Biochemist: Which surface does this nanobody cover on its target, a DUF3224 domain-containing protein from Pseudoalteromonas?

Target: MSKFTIESWQENDVMKGKNTQASLRSAVIKKHYVGVLQGTSVTHYSLYYLPNGSATFTGIEVFTGQYQASEGSISLLHEGLFEHGEAKGALTVIEGSGTEQLKTISGTAHFCAGEQKEHELHTHFSL

Starting binder: QVQLQESGGGLVQPGGSLRLSCAASGTTYNLAWMGWYRQAPGKERELVASIFGDRGTSYAESVEGRFTISRDNVKNTLYLQMNSLKPEDTAMYYCRDFLSGSWGQGTQVTVSS

A model of the two together, with the target as the first chain:
């Protein structure tokens, strides 16, 4: 289990939702991890907001640092939803993306974050 | 290290409007996930509205259609526009940053019957 904080979140319009009431935005998010992951990441999301305030998001996160004391980088594909005051994400290690001591890294991760919880990433990685 | 300061509360007549503000300062975020809570005397604190990113929103049933949450990322300020206020909306209103878990100290809204 790892905890993370958001160091920055920069969001921009891709398509404004005036006529359709939906909108497509992009975001660049920087995080700091402590725990099983120790390091920093950059994530680029595509965010699709529905008029009811829910969102679907997908993107790629590149983490740099350590996984269980092994140094390198890990790239993760994200699929997620925001609804009912909660964000949930399912993450998959992009095959072949690991570097240095992590070049064989594979697996999945997930998070569920909301009103009452610290932001935790639950990893199921294999080397 | 996130510090939150609410303002904009006050005394208002039924049917009136108020706009609450929550100014944020700190080193760890850009207001990406925040919410407004309220607590009336003798009641539990309840989530009123939340915002995720710029436009992801969720509202309590009791305020849907009357309240609007929004954010100004340049000013690092969260807003709650409250329209068509009712005596039942009388409460202490708190902002919260979900990413850090920090709370403001609250601002009182009183709707006279």
């Amino acid at each position: 289990m790892s905890k993370f904080t958001i160091e920055s979140w920069q969001e921009n319009d891709v398509m404004k939702g005036k006529n359709t009431q939906a909108s497509l935005r992009s975001a660049v998010i920087k995080k700091h991890y402590v725990g099983v992951l120790q390091g920093t990441s950059v994530t680029h999301y595509s965010l699709y907001y529905l008029p009811n305030g829910s969102a679907t998001f997908t993107g790629i996160e590149v983490f740099t640092g350590q996984y269980q004391a092994s140094e390198g980088s890990i790239s993760l594909l994200h699929e997620g939803l925001f609804e009912h005051g909660e964000a949930k994400g399912a993450l998959t290690v992009i095959e072949g993306s690991g570097t240095e001591q992590l070049k064989t890294i594979s697996g999945t991760a997930h998070f569920c974050a909301g009103e009452q919880k610290e932001h935790e990433l639950h990893t199921h990685f294999s080397l | 290290q996130v510090q939150l300061q609410e303002s904009g509360g006050g005394l208002v007549q039924p049917g009136g409007s108020l706009r609450l503000s929550c100014a944020a300062s700190g080193t760890t975020y850009n207001l990406a996930w925040m919410g407004w809570y309220r607590q009336a005397p003798g009641k539990e604190r309840e989530l009123v509205a939340s915002i995720f990113g710029d436009r992801g929103t969720s509202y309590a049933e009791s305020v849907e259609g009357r309240f609007t949450i929004s954010r100004d990322n340049v000013k690092n300020t969260l807003y709650l526009q409250m329209n068509s206020l009712k005596p039942e909306d009388t409460a202490m209103y708190y902002c919260r940053d979900f990413l850090s878990g920090s709370w403001g100290q609250g601002t009182q809204v009183t709707v006279s019957s």

Structural biologist: It covers several strands and adjoining loops, where aromatic side chains mix with charged ones. The structures and binding effects are all computed predictions, so experiments might disagree. Numbering is sequential along each chain, with no antibody scheme.

Biochemist: The first trial is G56L/L99M. In the binder, CDR2 Gly56 grazes target Tyr49, Gly53 and Phe82, while CDR3 Leu99 rests against target Ile6 and His119. Can this variant out-bind the start?

Structural biologist: No, it is predicted to fall far short, with no reliable binding arrangement. Leucine may crowd the glycine's site, but either edit could be responsible.

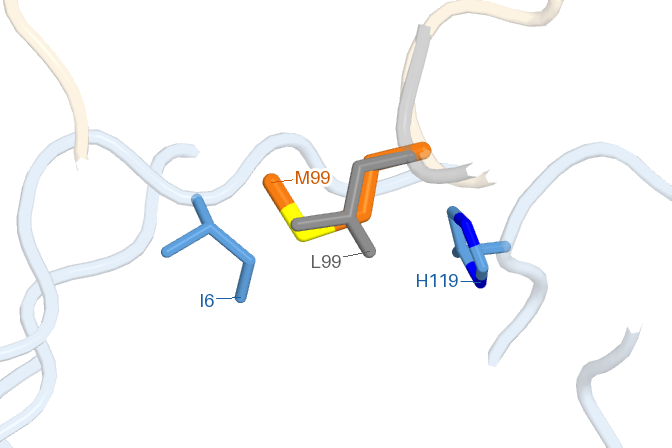
L99M overlaid on the earlier pose near target Ile6 and His119, with the old side chain gray, the new orange and target residues blue. Dashes in these pictures mark polar contacts in a single prediction; only those that persist from model to model count as bonds in the text.

Biochemist: In CDR1, Tyr29 brushes target Ile6 and Glu7, and Asn30 hydrogen-bonds to target Trp9's backbone. After Y29D/N30A, how well does this binder bind?

Structural biologist: Probably better, so both edits enter the running best. Asp29 touches target Ser8 and pairs backbones with target Trp9, while Ala30 meets target Ile6 and Glu7. The smaller residues may let the loop settle along that strand.

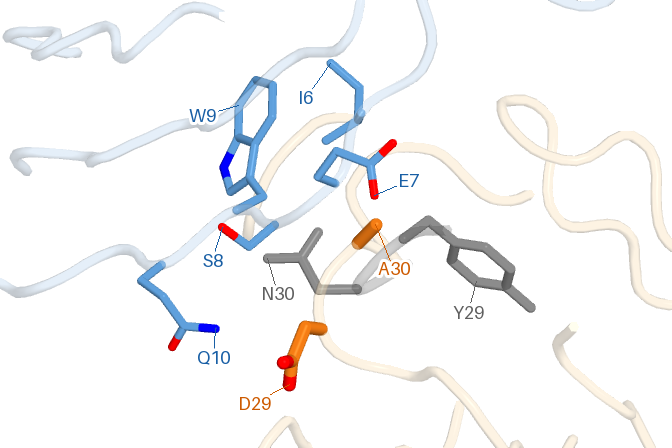
Y29D/N30A beside target Ile6, Glu7, Ser8 and Trp9.

Biochemist: CDR2 Arg55 salt-bridges target Asp13, hydrogen-bonds to target Ser23 and leans on target Arg25 and Tyr49. Is R55F an upgrade?

Structural biologist: No, it's a predicted downgrade. Phenylalanine keeps the packing but loses both polar links, which apparently matter more than relieving repulsion from target Arg25.

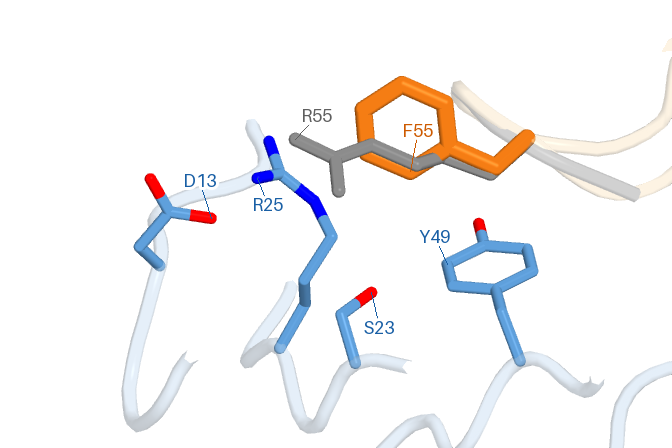
R55F with target Asp13, Ser23, Arg25 and Tyr49.

Biochemist: A32Q/G56H changes CDR1 Ala32, which touches target Trp9, and the lightly engaged Gly56. Where does it land relative to the running best?

Structural biologist: Far below it in the prediction, without a dependable placement. Either enlarged side chain might lack room.

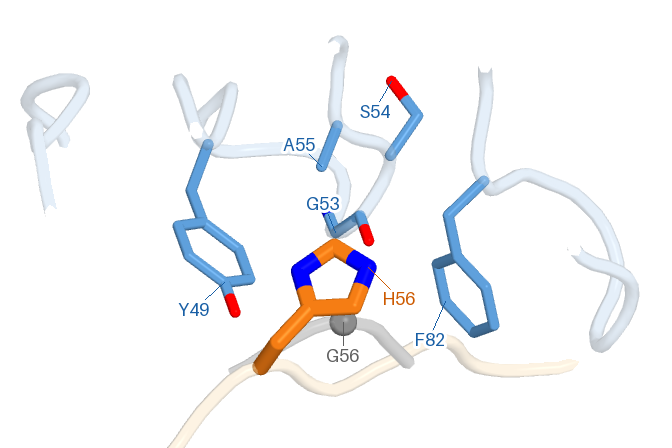
G56H near target Tyr49, Gly53 and Phe82.

Biochemist: CDR1 Trp33 lies against target Phe82, Glu86, Ala87, Ala113 and Gly114. What's the likely effect of W33K?

Structural biologist: A predicted loss in binding. Lysine hydrogen-bonds to target Gly85's backbone, but the ring's packing disappears, as do hydrogen bonds from binder Asp29 and Ser58. This largely nonpolar patch seems to prefer an aromatic partner.

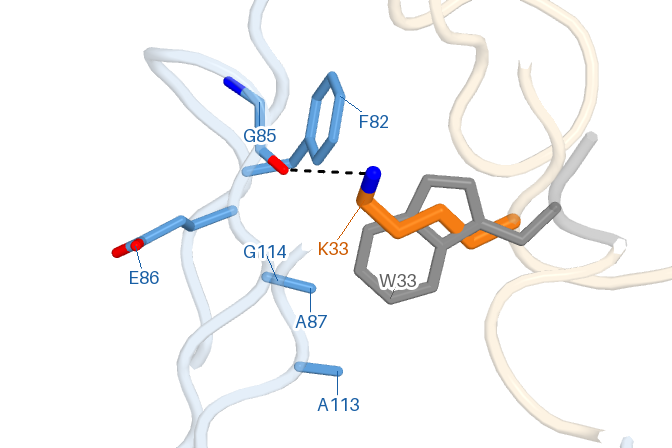
W33K among target Phe82, Gly85, Ala87 and Ala113.

Biochemist: R55K/F98L alters the salt-bridging arginine and CDR3 Phe98, which contacts target Glu115 and has a backbone hydrogen bond to target His119. Can it out-bind the running best?

Structural biologist: No, it's a predicted tie, and neither edit is kept. Lys55 reaches target Ser23, Arg25 and Tyr49 without the salt bridge, and Leu98 retains only target Glu115. The contacts don't explain why those losses are tolerated.

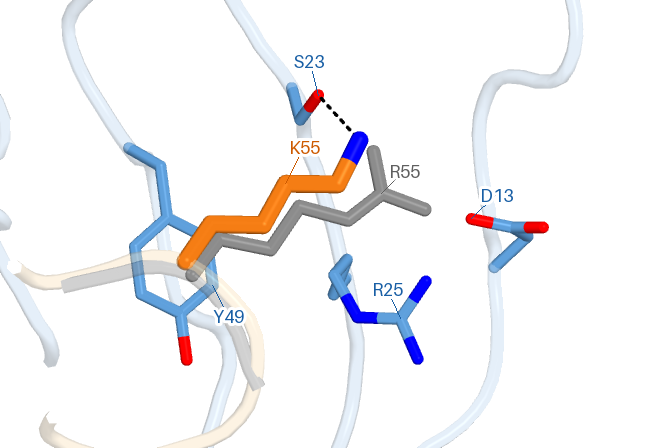
R55K with target Asp13, Ser23, Arg25 and Tyr49.

Biochemist: CDR2 Phe52 nestles among target Trp9, Phe57, Phe82 and Ala87. After F52S/F98L, which repeats that CDR3 edit, how well does the binder bind?

Structural biologist: Probably much less well, and no convincing complex emerges. Since F98L was tolerated alongside R55K, suspicion falls on serine, which is too small and polar to fill an aromatic cluster.

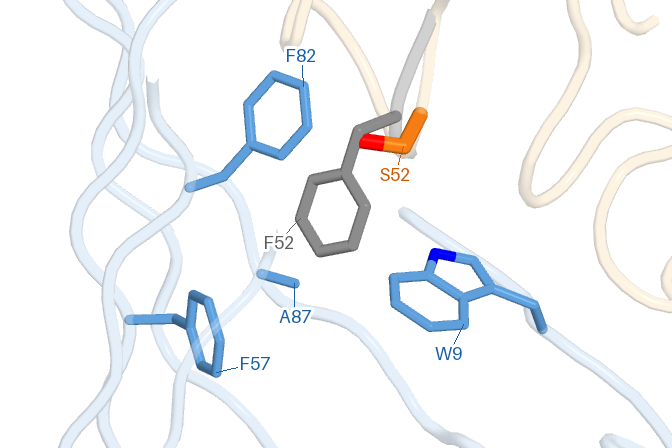
F52S overlaid on the earlier pose, with target Trp9, Phe57, Phe82 and Ala87.

Biochemist: W33F/D54M shrinks the ring beside target Phe82 and replaces CDR2 Asp54, which salt-bridges target Arg25 but sits near target Glu11. Is it an upgrade?

Structural biologist: Yes, a large predicted upgrade, and both edits carry forward. Phe33 retains target Phe82, Ala113 and Gly114. Met54 loses the salt bridge but keeps its backbone hydrogen bonds to target Glu11 and Tyr49. Less acid-to-acid repulsion, a better ring fit or both could account for it.

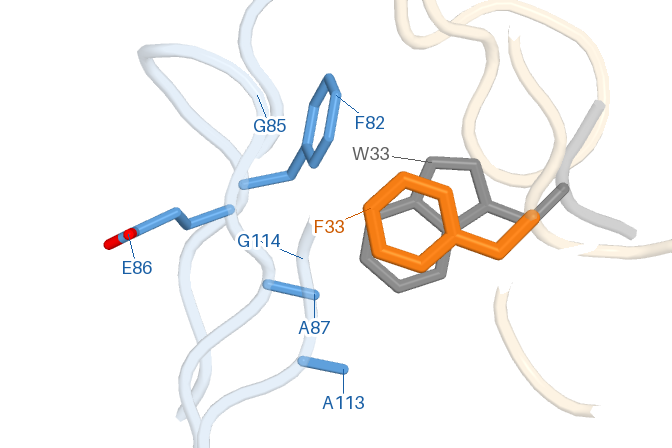
W33F against target Phe82, Ala87, Ala113 and Gly114.

Biochemist: G56I/L99Y enlarges the glycine near target Tyr49 and the leucine against target Ile6 and His119. Where does it land?

Structural biologist: Far below the new running best, by prediction, with no trustworthy fit. Branched isoleucine may strain the loop, or tyrosine may be too bulky.

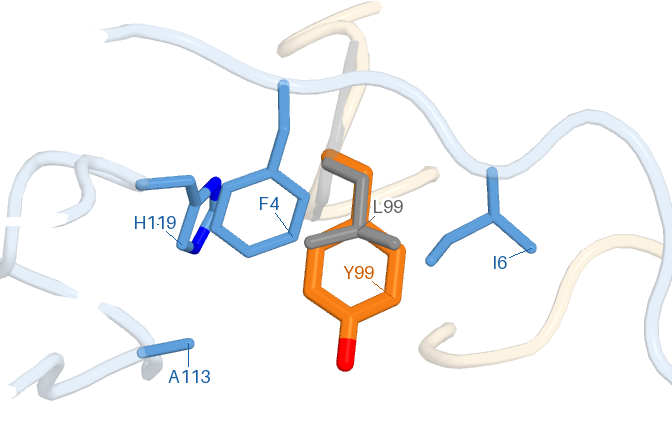
L99Y overlaid on the earlier pose, with target Phe4, Ile6, Ala113 and His119.

Biochemist: CDR1 Thr28 only skims target Glu7, and Gly56 keeps its faint contacts. What's the likely effect of T28A/G56D?

Structural biologist: A large predicted loss, leaving the placement uncertain. Gly56 replacements of quite different chemistry now accompany losses, suggesting a need for glycine's size or backbone freedom.

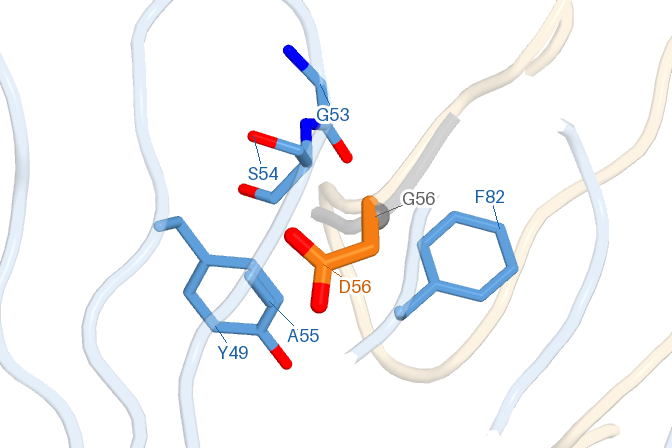
G56D overlaid on the earlier pose, near target Tyr49, Gly53 and Phe82.

Biochemist: F33W/R55P restores the larger ring by target Phe82 and removes the arginine paired with target Asp13. Can it out-bind the running best?

Structural biologist: No, it's expected to fall far short, and its contacts can't be read reliably. Proline cannot form the salt bridge and may distort CDR2, though tryptophan could contribute.

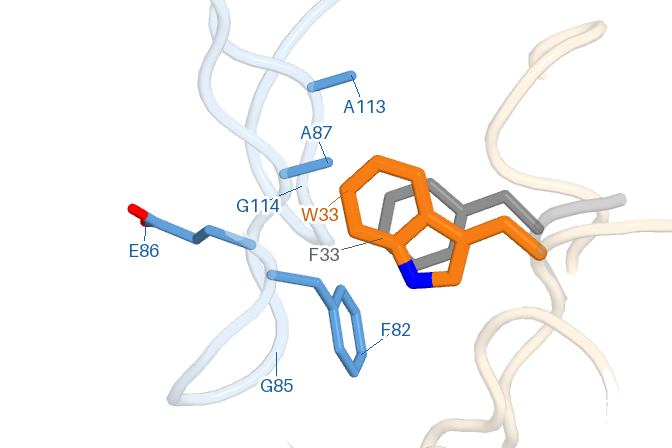
F33W near target Phe82, Ala87, Ala113 and Gly114.

Biochemist: Binder Phe33 covers that Phe82 patch, and binder Phe98's backbone bonds to target His119. After F33W/F98D, how well does it bind?

Structural biologist: Probably less well. Trp33 meets target Ala87, Phe111 and Ala113, Asp98 touches target Gly114, and binder Met54 loses its bond to target Tyr49. The interface may shift unfavorably through either edit.

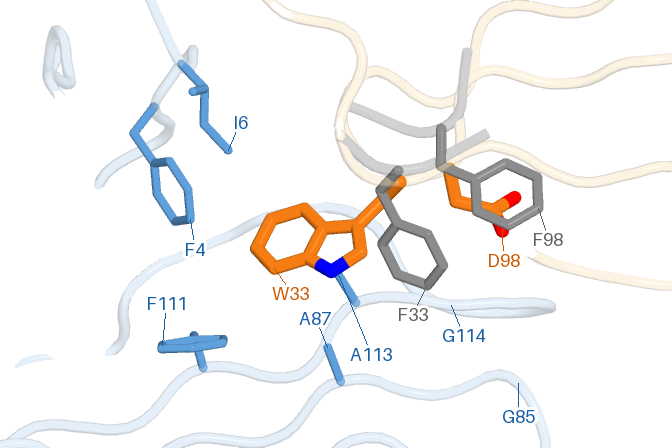
F33W/F98D with target Ala87, Phe111, Ala113 and Gly114.

Biochemist: G56Y/L99N replaces the glycine skimming target Phe82 and the leucine touching target Ile6 and His119. Is it an upgrade?

Structural biologist: No, it's a steep predicted downgrade. Tyr56 gains contacts, including hydrogen bonds to the backbone of target His84 and Gly85, and Asn99 bonds to target Ile6's backbone. But binder Phe33 loses target Phe82 and Gly114, and binder Phe52 loses target Trp9. The additions may come at the expense of aromatic packing.

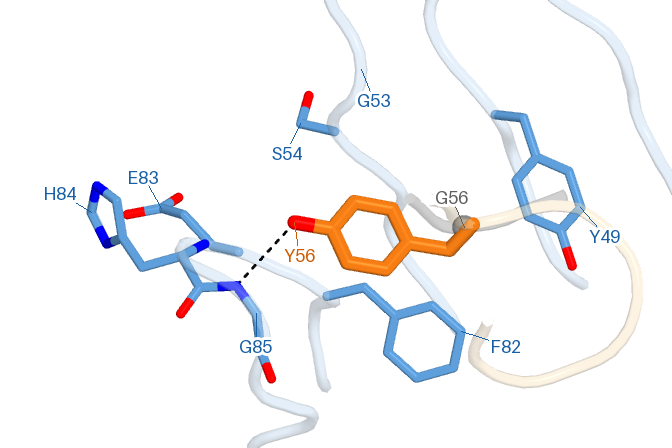
G56Y with target Gly53, Phe82, His84 and Gly85.

Biochemist: F52Y/R55Y adds a hydroxyl within the target's aromatic cluster and replaces the partner of target Asp13. Where does it land?

Structural biologist: Far below the running best, as modelled, with no clear docking arrangement. Burying the hydroxyl may be costly, and tyrosine cannot supply arginine's charge.

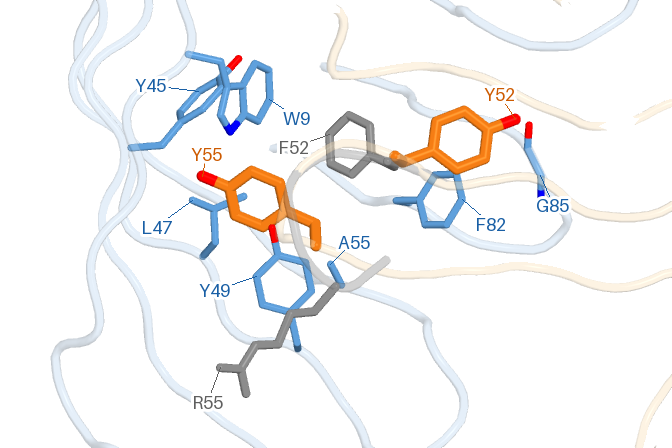
F52Y/R55Y overlaid on the earlier pose, with target Trp9, Leu47, Tyr49 and Phe82.

Biochemist: Binder Met54 lies against target Glu11, and binder Phe33 against target Phe82. What's the likely effect of F33W/M54E?

Structural biologist: A large computed loss. Glu54 regains the salt bridge to target Arg25 but puts negative charge beside target Glu11 again, while Trp33 loses target Phe82. Either could hurt, consistent with the gain from W33F/D54M.

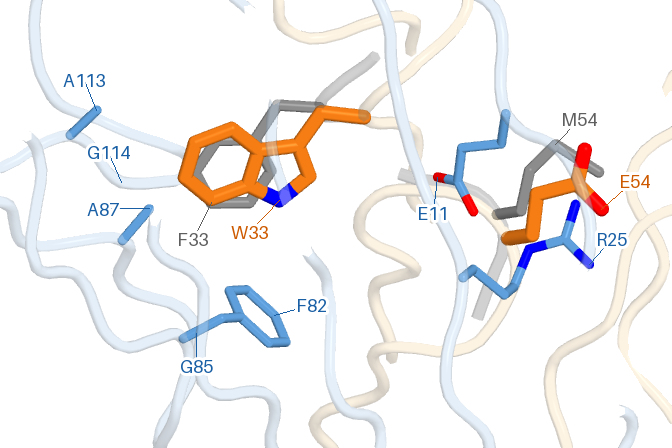
F33W/M54E with target Glu11, Arg25, Phe82 and Ala113.

Biochemist: The binder's own Gly53, in CDR2, hardly reaches target Trp9, Glu11 and Tyr49. Can G53M out-bind the running best?

Structural biologist: Yes, it's predicted to, and the edit is kept. Met53 settles against target Trp9 and Ile29. Binder Met54, Arg71 and Asn73 also gain contact with that tryptophan, although binder Phe52 loses it. The flexible, nonpolar chain plausibly fills unused space.

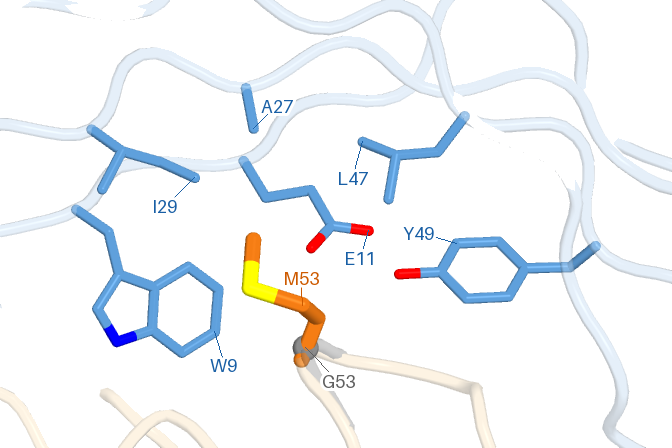
G53M with target Trp9, Glu11, Ile29 and Tyr49.

Biochemist: Which design is best overall?

Structural biologist: The one carrying Y29D/N30A/W33F/G53M/D54M. It is predicted to bind far better than the start, with a confidently modelled interface.

Final binder: QVQLQESGGGLVQPGGSLRLSCAASGTTDALAFMGWYRQAPGKERELVASIFMMRGTSYAESVEGRFTISRDNVKNTLYLQMNSLKPEDTAMYYCRDFLSGSWGQGTQVTVSS

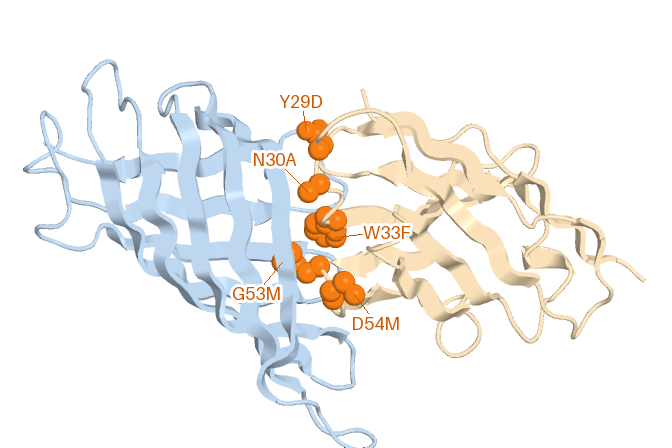
The whole final complex, with the target pale blue, the binder pale orange and side chains that differ from the start as orange spheres.

Biochemist: So what does this target want from a binder?

Structural biologist: The predictions favor a nonpolar center: phenylalanines at binder positions 33 and 52 around target Phe82, and methionine at 53 against target Trp9 and Ile29. Beside it they favor uncharged methionine at 54, near target Glu11, and a long, positive side chain at 55, where arginine reaches target Asp13. Binder Asp29 and Ala30 are favored as a pair.

Small binder Ala32 against target Trp9 and nonpolar binder Leu99 against target Ile6 and His119 look worth keeping, while position 98 may accept leucine as well as phenylalanine. Binder Tyr37, Leu47 and Arg96 hold target Glu115, though no trial tests them.

The predictions argue against lysine at 33 and phenylalanine at 55. From paired edits only, they also discourage tryptophan at 33, an acid at 54, serine or tyrosine at 52, and replacing Gly56. That glycine makes little contact, yet every variant lacking it is predicted to bind far worse.